Mutating a nanobody against a DUF3630 domain-containing protein

The target is a DUF3630 domain-containing protein from Gallaecimonas, or possibly one domain of it.

Target sequence: MAFDQDNATLLLPLDTDWERFADDIQPWLARLELTVLRQESGADRHQWWVSFEGTELRLEYEDLSASTWLAAEDDEGLEVLAFLAKWAKLG

Starting nanobody sequence, numbered sequentially like the target: EVQLVESGGGLVQPGGSLTLSCAASGFFSSRNIMAWYRQAPGKKRELVAGILGERFAAYMDSVKGRFTISRDNAKNSVYLQMNSLRAEDTAVYYCATISLYDLDDFDVWGQGTLVTVSS

Co-folded model of the target and the binder:
């Protein structure tokens, strides 16, 4: 798990693909206490909106990079990402 | 330099409740994570709950739904409300402060407060 403060992203170490993403992400949603608000999918990506205690984040999957990450929408979201990254390291 | 003092521990029956308090003194940043850890006899210290500011709280699965962490920055205090207590919750509980952004994590710990859950 890699937090990037400058780009406001938290990279998840999830080994998945486009078809397995919705199932494979569920343990991470539970671990990070994220609620799914909305889901959109393109041919080669997933873009979900998730909430941590009322703060909205984007959850992204991209086929080309085979990467899954959370992205902050604002400064409050950046603080949430930093907290989640630290919390995961503490546990 | 911050100092942390826990209080509120005691003997309680299974199903009971307790509120732990952690008073901070000295230099204290509202940007730090405040956390509760616990250590049962013969076991490693384990994380229980953490809070950033007064809003962003997270819990380990073993206590989720039963414990609530809260923080009052005006009083430099952190609380742990423990409900539906079980024998497995018996431990010394420690308050800790943890830096959010620092590359070199700096953990400060209190002396602990004993919680015993026994019939």
């Amino acid at each position: 798990m890699a937090f990037d403060q400058d780009n406001a992203t938290l990279l998840l170490p999830l080994d998945t693909d486009w078809e397995r993403f919705a199932d494979d992400i569920q343990p991470w949603l539970a671990r990070l206490e994220l609620t799914v608000l909305r889901q959109e999918s393109g041919a080669d990506r997933h873009q979900w909106w998730v909430s941590f205690e009322g703060t909205e984040l984007r959850l992204e999957y991209e086929d080309l990079s085979a990467s899954t990450w959370l992205a902050a929408e604002d400064d409050e979201g950046l603080e949430v990402l930093a907290f989640l990254a630290k919390w995961a390291k503490l546990g | 330099e911050v100092q942390l003092v826990e209080s509120g521990g005691g003997l309680v029956q299974p199903g009971g409740s307790l509120t732990l308090s952690c008073a901070a003194s000295g230099f204290f940043s509202s940007r730090n994570i405040m956390a509760w850890y616990r250590q049962a006899p013969g076991k490693k210290r384990e994380l229980v709950a953490g809070i950033l500011g007064e809003r962003f709280a997270a819990y380990m699965d073993s206590v989720k739904g039963r414990f609530t962490i809260s923080r009052d920055n005006a009083k430099n205090s952190v609380y742990l409300q423990m409900n539906s207590l079980r024998a497995e919750d018996t431990a010394v509980y420690y308050c800790a402060t943890i830096s959010l952004y620092d590359l070199d994590d700096f953990d400060v710990w209190g002396q602990g407060t004993l919680v015993t859950v026994s019939s």

All structures here, and all judgments of whether a mutation strengthens, weakens or maintains binding, are computed rather than measured.

1. A58M replaces a small CDR2 residue of the binder that rests against target Phe83 and Trp87. With this mutation, predicted affinity rises relative to the starting design. Met58 keeps those contacts and also reaches target Leu32, Glu33 and Phe52, probably filling a largely hydrophobic space that alanine leaves empty. The mutant becomes the parent, the design on which further mutations are made and against which they are judged.

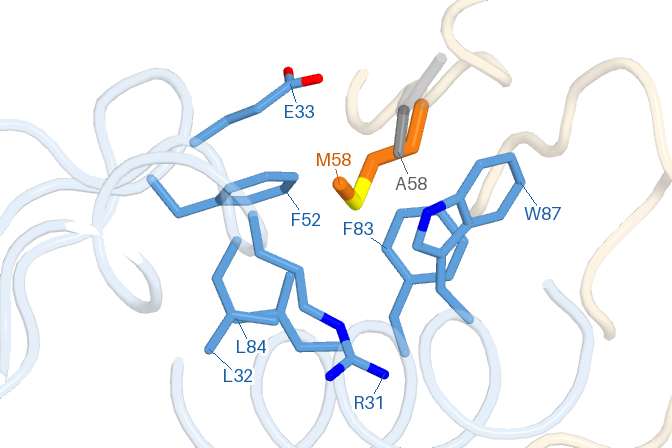
A58M among target Leu32, Glu33, Phe52, Phe83 and Trp87, with the old side chain gray, the new one orange and target residues blue. Here and below, any dashes link polar atoms that lie close in one sampled model; the text follows the consensus of the predictions, so the two can differ.

2. I33K/F56L/S99E alters each CDR. In the parent, Ile33 touches target Phe83 and Lys86, Phe56 lies against target Phe52, Glu53, Thr55, Glu76, Val80 and Phe83, and Ser99 has a backbone hydrogen bond to target Lys86. What the combination produces is far weaker predicted binding, and it is dropped. The mutant cannot be placed reliably on the target, so there are no new contacts to read and no single mutation to blame.

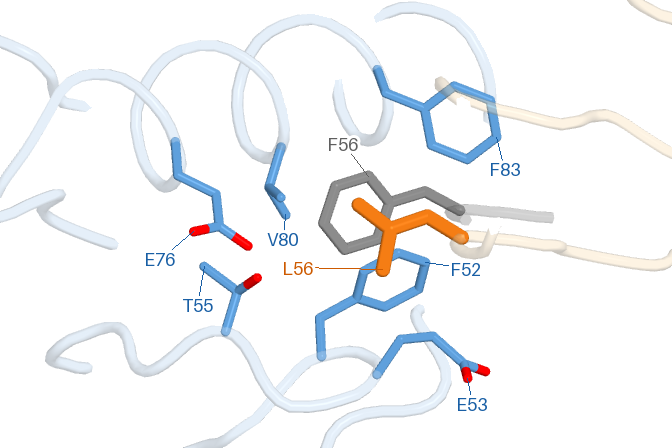
F56L with target Phe52, Glu53, Thr55, Glu76, Val80 and Phe83.

3. S99P changes only the CDR3 serine that has a backbone hydrogen bond to target Lys86. Once it is made, the modelled interaction is about as strong as before, and the parent stays. Pro99 retains the bond, although binder Asp102 loses its own to the same lysine. Proline still offers a carbonyl oxygen, which suggests that the serine hydroxyl is dispensable.

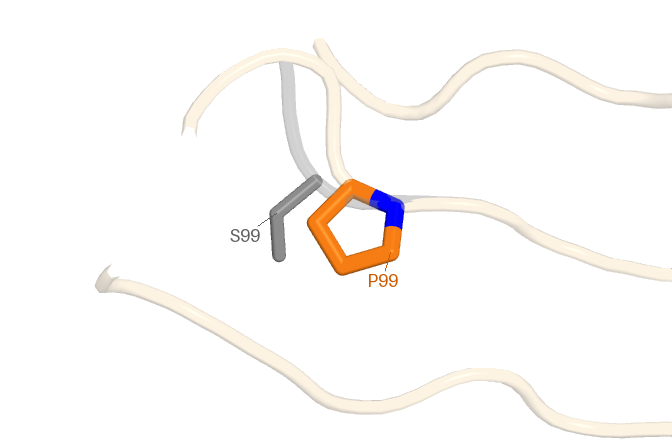
S99P, with no target residue near enough to be drawn.

4. I98A/Y101F/D107L lies wholly in CDR3. Ile98 touches target Leu90, Tyr101 meets target Phe3, Gln5 and Ala82, and Asp107 has no lasting partner. Against the parent, these mutations are predicted to leave binding about unchanged, and they are not kept. Ala98 lets go of target Leu90 while Leu107 takes it up, and Phe101 adds target Leu78 and Glu79. In the binder's framework, Tyr37 gains a hydrogen bond to the target Leu90 backbone and Leu47 reaches target Gly91. Gains and losses may cancel.

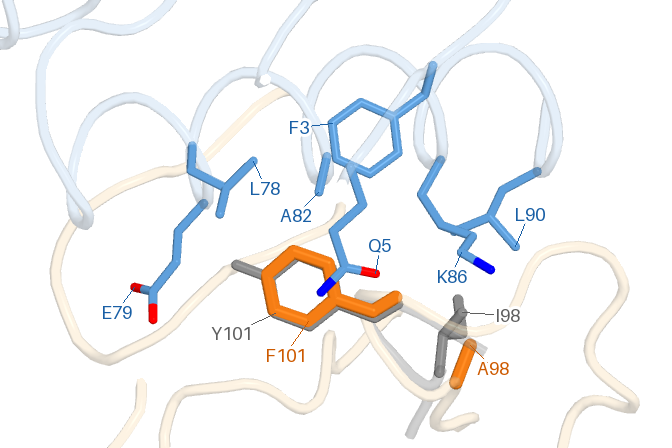
Y101F and I98A with target Phe3, Gln5, Leu78, Glu79, Ala82 and Leu90.

5. I51R/F56Y/Y101K replaces Ile51, which grazes target Phe83, along with Phe56 in its site around target Phe52 and Val80, and Tyr101 beside target Phe3, Gln5 and Ala82. The mutant's computed affinity falls below the parent's, so it is discarded. Tyr56 adds hydrogen bonds to target Thr55 and Glu76 but leaves Phe83, Arg51 remains marginal, and Lys101 only brushes target Gln5. Losing the ring at binder position 101 is a plausible cost, though the new charge at 51 could also contribute.

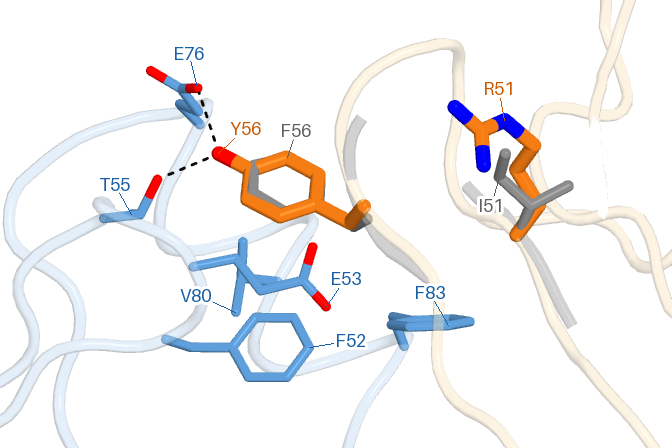
F56Y and I51R with target Phe52, Thr55, Glu76, Val80 and Phe83.

6. F28I/S30R/F56Y combines the same exchange beside target Phe52 and Val80 with mutations of two CDR1 residues that make no regular target contact. The result is tighter predicted binding, and this mutant becomes the parent. Arg30 forms a salt bridge with target Glu79, while Ile28 stays out of the interface. Tyr56 keeps the phenylalanine's contacts and hydrogen-bonds to target Thr55 and Glu76. A positive charge and a hydroxyl both seem suited to this acidic part of the target, but their contributions cannot be separated.

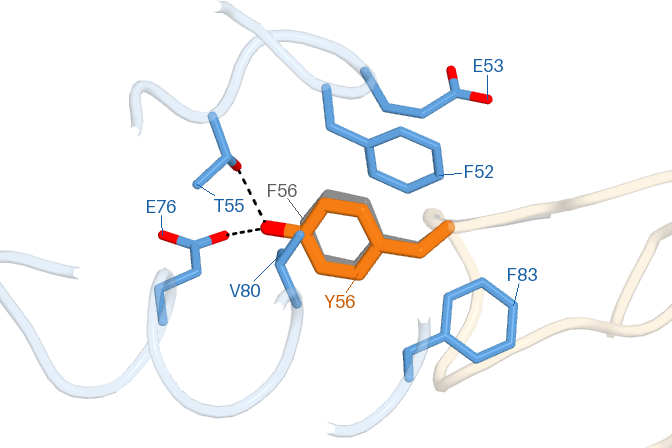
F56Y with target Phe52, Glu53, Thr55, Glu76, Val80 and Phe83.

7. S99D/L100Y changes neighbours in CDR3: Ser99, with its backbone bond to target Lys86, and Leu100, which sits on Glu79, Ala82 and Phe83 of a target helix. Once both are made, the predicted interaction is severely undermined, and the parent is retained. Asp99 loses the bond and Tyr100 loses target Phe83, while binder Ile98 and Tyr101 part from target Leu90 and Ala82, respectively. The loop appears to fit less well, through either mutation or both.

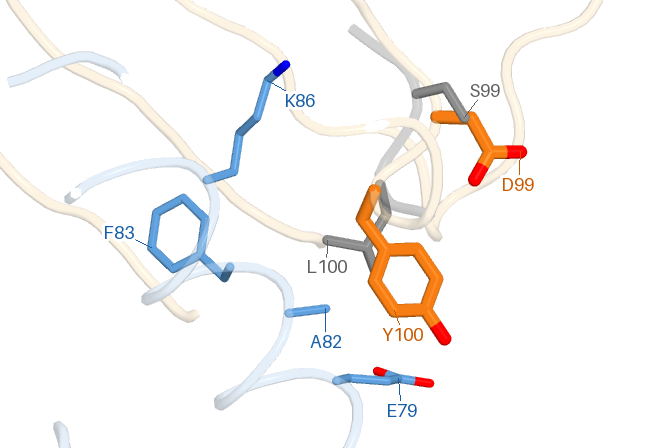
L100Y and S99D with target Glu79, Ala82, Phe83 and Lys86.

8. G50F/I98W enlarges Gly50, which scarcely reaches target Phe83 and Trp87, and Ile98, which in this parent contacts target Lys86 and Leu90. The pair is predicted to make a poorer binder than the parent and is set aside. Phe50 now lies against target Phe83, Lys86 and Trp87, while Trp98 keeps only Leu90. The contacts do not readily explain the decline, although the large rings may crowd an already well-filled interface.

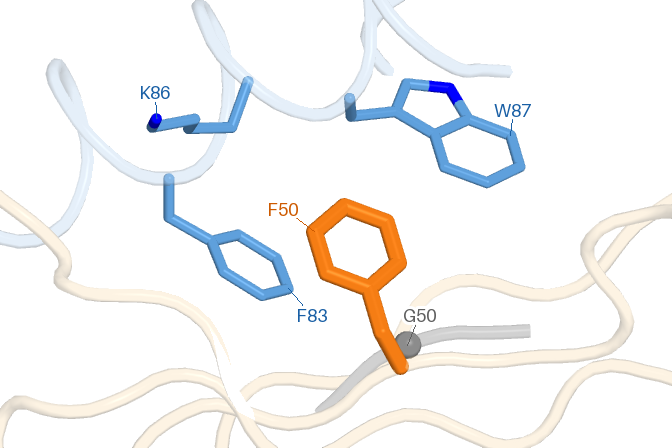
G50F with target Phe83, Lys86 and Trp87.

9. R30H/S99D/Y101Q affects the Arg30 salt bridge to target Glu79, the Ser99 bond to target Lys86, and the Tyr101 contacts with target Phe3, Gln5 and Ala82. Expected affinity decreases relative to the parent, which stays in place. Each new residue retains only a glancing contact, and binder Leu100 also loses target Glu79. Histidine is shorter than arginine and mostly uncharged, and glutamine lacks a ring's broad surface, so several losses probably add together.

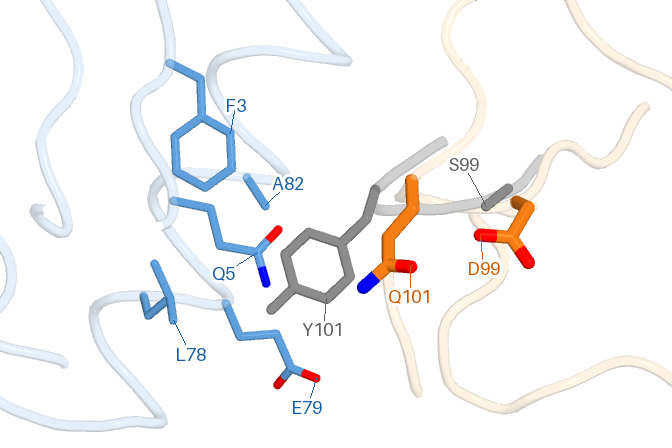
Y101Q and S99D with target Phe3, Gln5, Leu78, Glu79 and Ala82.

10. L100Y, now alone, replaces the leucine on target Glu79, Ala82 and Phe83. What it produces is much weaker modelled binding, and it is not carried forward. Tyr100 touches target Ala82 and Lys86, giving up Glu79 and Phe83, and binder Asp102 loses its backbone bond to target Lys86. The long, rigid ring probably cannot settle where leucine does. This mutation by itself could account for the large decline in mutant 7.

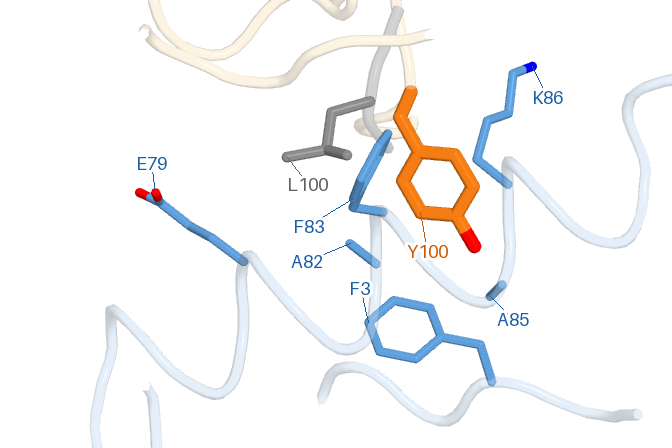
L100Y with target Phe3, Glu79, Ala82, Phe83, Ala85 and Lys86.

11. Y101F/D102S/L103E changes Tyr101 beside target Phe3, Gln5 and Ala82, Asp102 with its backbone bond to target Lys86, and Leu103, which skims target Lys89. With these made, the computed interaction is essentially preserved, and the parent stands. Phe101 again adds target Leu78 and Glu79, Ser102 keeps the backbone bond, and Glu103 finds no stable partner. As in mutant 4, the ring at binder position 101 seems to matter more than its hydroxyl.

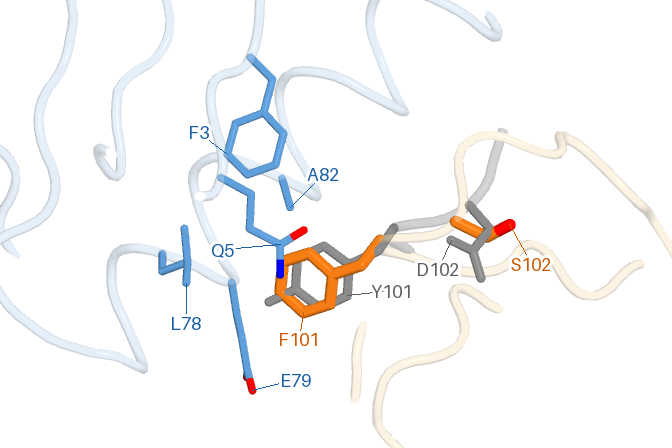
Y101F and D102S with target Phe3, Gln5, Leu78, Glu79 and Ala82.

12. R30H/M58Y replaces the arginine paired with target Glu79 and the methionine lodged among target Leu32, Glu33, Phe52, Phe83, Leu84 and Trp87. Against the parent, this is predicted to leave a far poorer binder, and it is dropped. His30 has no lasting contact. Tyr58 hydrogen-bonds to target Trp87 and the backbone of target Arg31, but of methionine's neighbours it keeps only Phe83 and Trp87. The pocket may prefer a flexible nonpolar chain, though the lost salt bridge could share the blame.

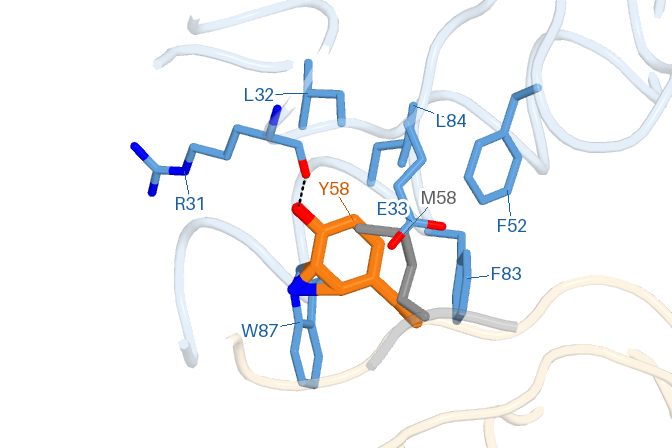
M58Y with target Arg31, Leu32, Glu33, Phe52, Phe83, Leu84 and Trp87.

13. D105N neutralizes a CDR3 aspartate that pairs with target Lys86 in the starting design but has no consistent contact in the parent. Predicted affinity roughly matches the parent's, and the mutation is not adopted. Asn105 only just reaches target Lys86, suggesting that the negative charge contributes little in this setting.

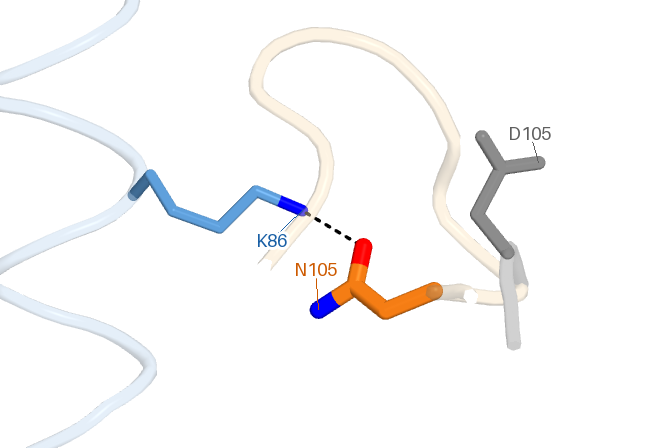
D105N with target Lys86.

14. R31Y/L52G replaces binder Arg31, salt-bridged to target Glu79, and binder Leu52, which leans on target Glu79 and Phe83. Together they produce weaker predicted binding, so the parent remains. Tyr31 merely grazes target Glu79, Gly52 hardly reaches target Phe83, and nearby binder Arg55 and Tyr56 lose contacts with target Glu53. Glycine removes hydrophobic surface and may loosen CDR2, but its effect is not separated from that of the tyrosine.

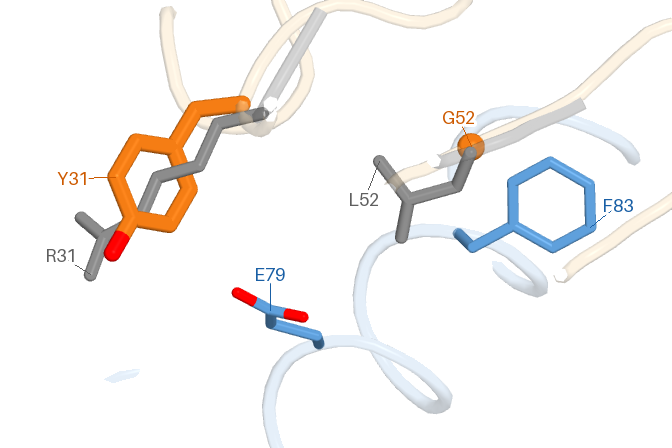
L52G and R31Y with target Glu79 and Phe83.

15. R30K/L100D/Y101R changes Arg30, paired with target Glu79, Leu100 on target Glu79, Ala82 and Phe83, and Tyr101 by target Phe3, Gln5 and Ala82. Once these are made, the modelled interaction is greatly weakened, and the mutant is discarded. Neither Lys30 nor Asp100 holds the target, and Arg101 trades the ring's contacts for a backbone bond to target Lys86. New contacts, including a salt bridge from binder Asp104 to target Lys89, suggest that CDR3 shifts. Aspartate is probably ill suited to a nonpolar site bordered by a glutamate.

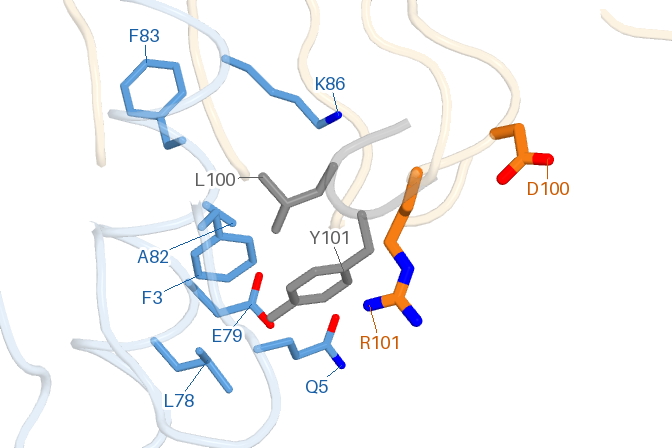
Y101R and L100D with target Phe3, Gln5, Glu79, Ala82, Phe83 and Lys86.

16. R31L/D102S/D105N removes the charges of binder Arg31, paired with target Glu79, Asp102, backbone-bonded to target Lys86, and the unpartnered Asp105. The set is predicted to make a better binder than the parent, and takes its place. Leu31 rests against target Glu79, Ser102 keeps the backbone bond, and Asn105 hydrogen-bonds to target Lys86. D102S and D105N each appear in an earlier neutral mutant, so the gain may come from R31L or from the combination. Binder Arg30 still pairs with target Glu79, perhaps making the neighbouring arginine unnecessary.

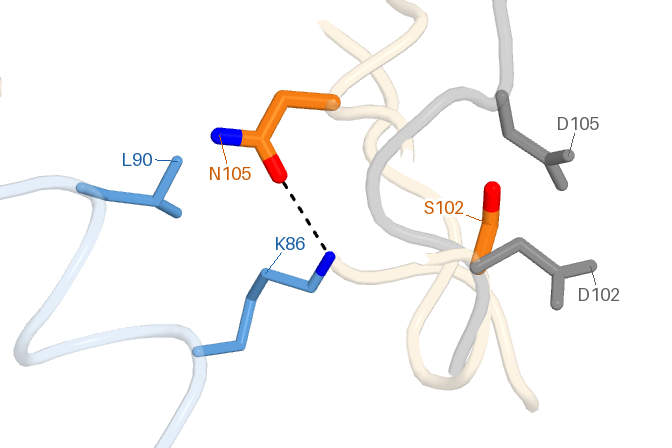
D105N and D102S with target Lys86 and Leu90, the old binder laid onto the new pose.

17. A57M/D107L replaces Ala57, in faint contact with target Glu33, Phe52, Glu53 and Phe83, and Asp107, which has no regular partner. Computed affinity increases over the parent's, and both mutations are kept. Met57 makes a backbone hydrogen bond to target Glu53, although binder Arg55 and Tyr56 lose their contacts with that residue. Leu107 meets target Leu90, and the framework contacts of mutant 4 return. Covering target Leu90 may pay off here because binder Ile98 is still present, but A57M could equally contribute.

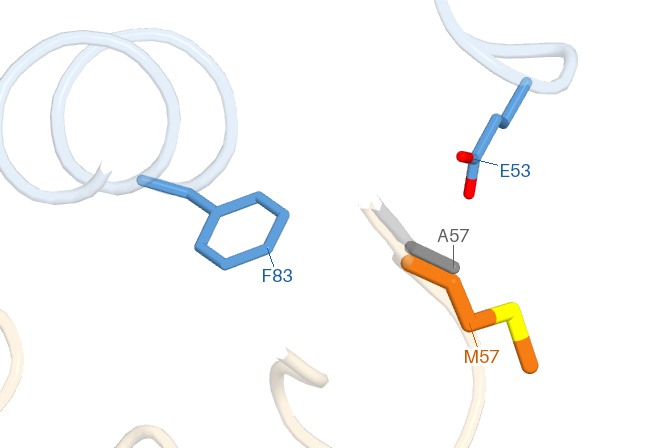
A57M with target Glu53 and Phe83.

Mutant 17 is the best design overall. It carries F28I/S30R/R31L/F56Y/A57M/A58M/D102S/D105N/D107L, has a confidently modelled interface, and is predicted to bind far better than the starting nanobody.

Final sequence: EVQLVESGGGLVQPGGSLTLSCAASGFISRLNIMAWYRQAPGKKRELVAGILGERYMMYMDSVKGRFTISRDNAKNSVYLQMNSLRAEDTAVYYCATISLYSLDNFLVWGQGTLVTVSS

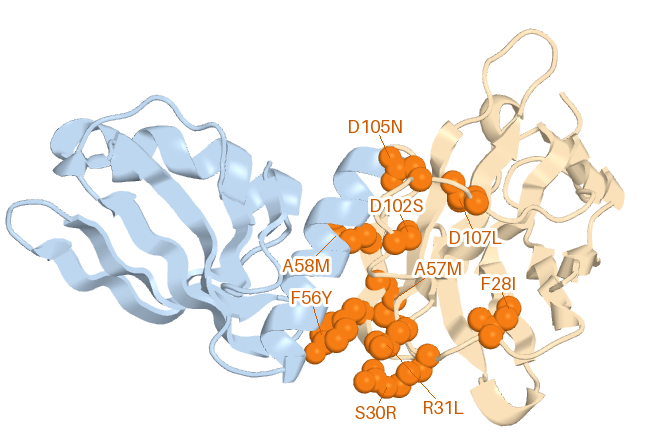
The whole final complex, with the target pale blue, the binder pale orange and side chains that differ from the start as orange spheres.

The predictions favor a binder that covers the target's helical face from Glu79 to Leu90 with hydrophobic side chains of moderate size. The clearest evidence, from single mutations, supports methionine at binder position 58, among target Phe52, Phe83 and Trp87, and leucine at 100, against target Ala82 and Phe83. Binder Ile33, Leu47, Leu52, Met60, Ile98 and Leu107 extend this surface. Combined mutations point to aromatic rings at binder positions 56 and 101, with tyrosine at 56 able to hydrogen-bond to target Thr55, and either tyrosine or phenylalanine serving at 101.

Around that core, the favored design sets Arg30, Arg55 and Lys64 against target Glu79, Glu76 and Glu33, respectively. It holds target Lys86 through CDR3 hydrogen bonds, with no apparent need for acidic side chains at 102 or 105. The predictions argue most directly against tyrosine at binder position 100. With less certainty, because other mutations accompany them, they also disfavor acidic residues at 99 or 100, lysine, arginine or glutamine at 101, large rings at 50, 58 or 98, glycine at 52, and giving up Arg30.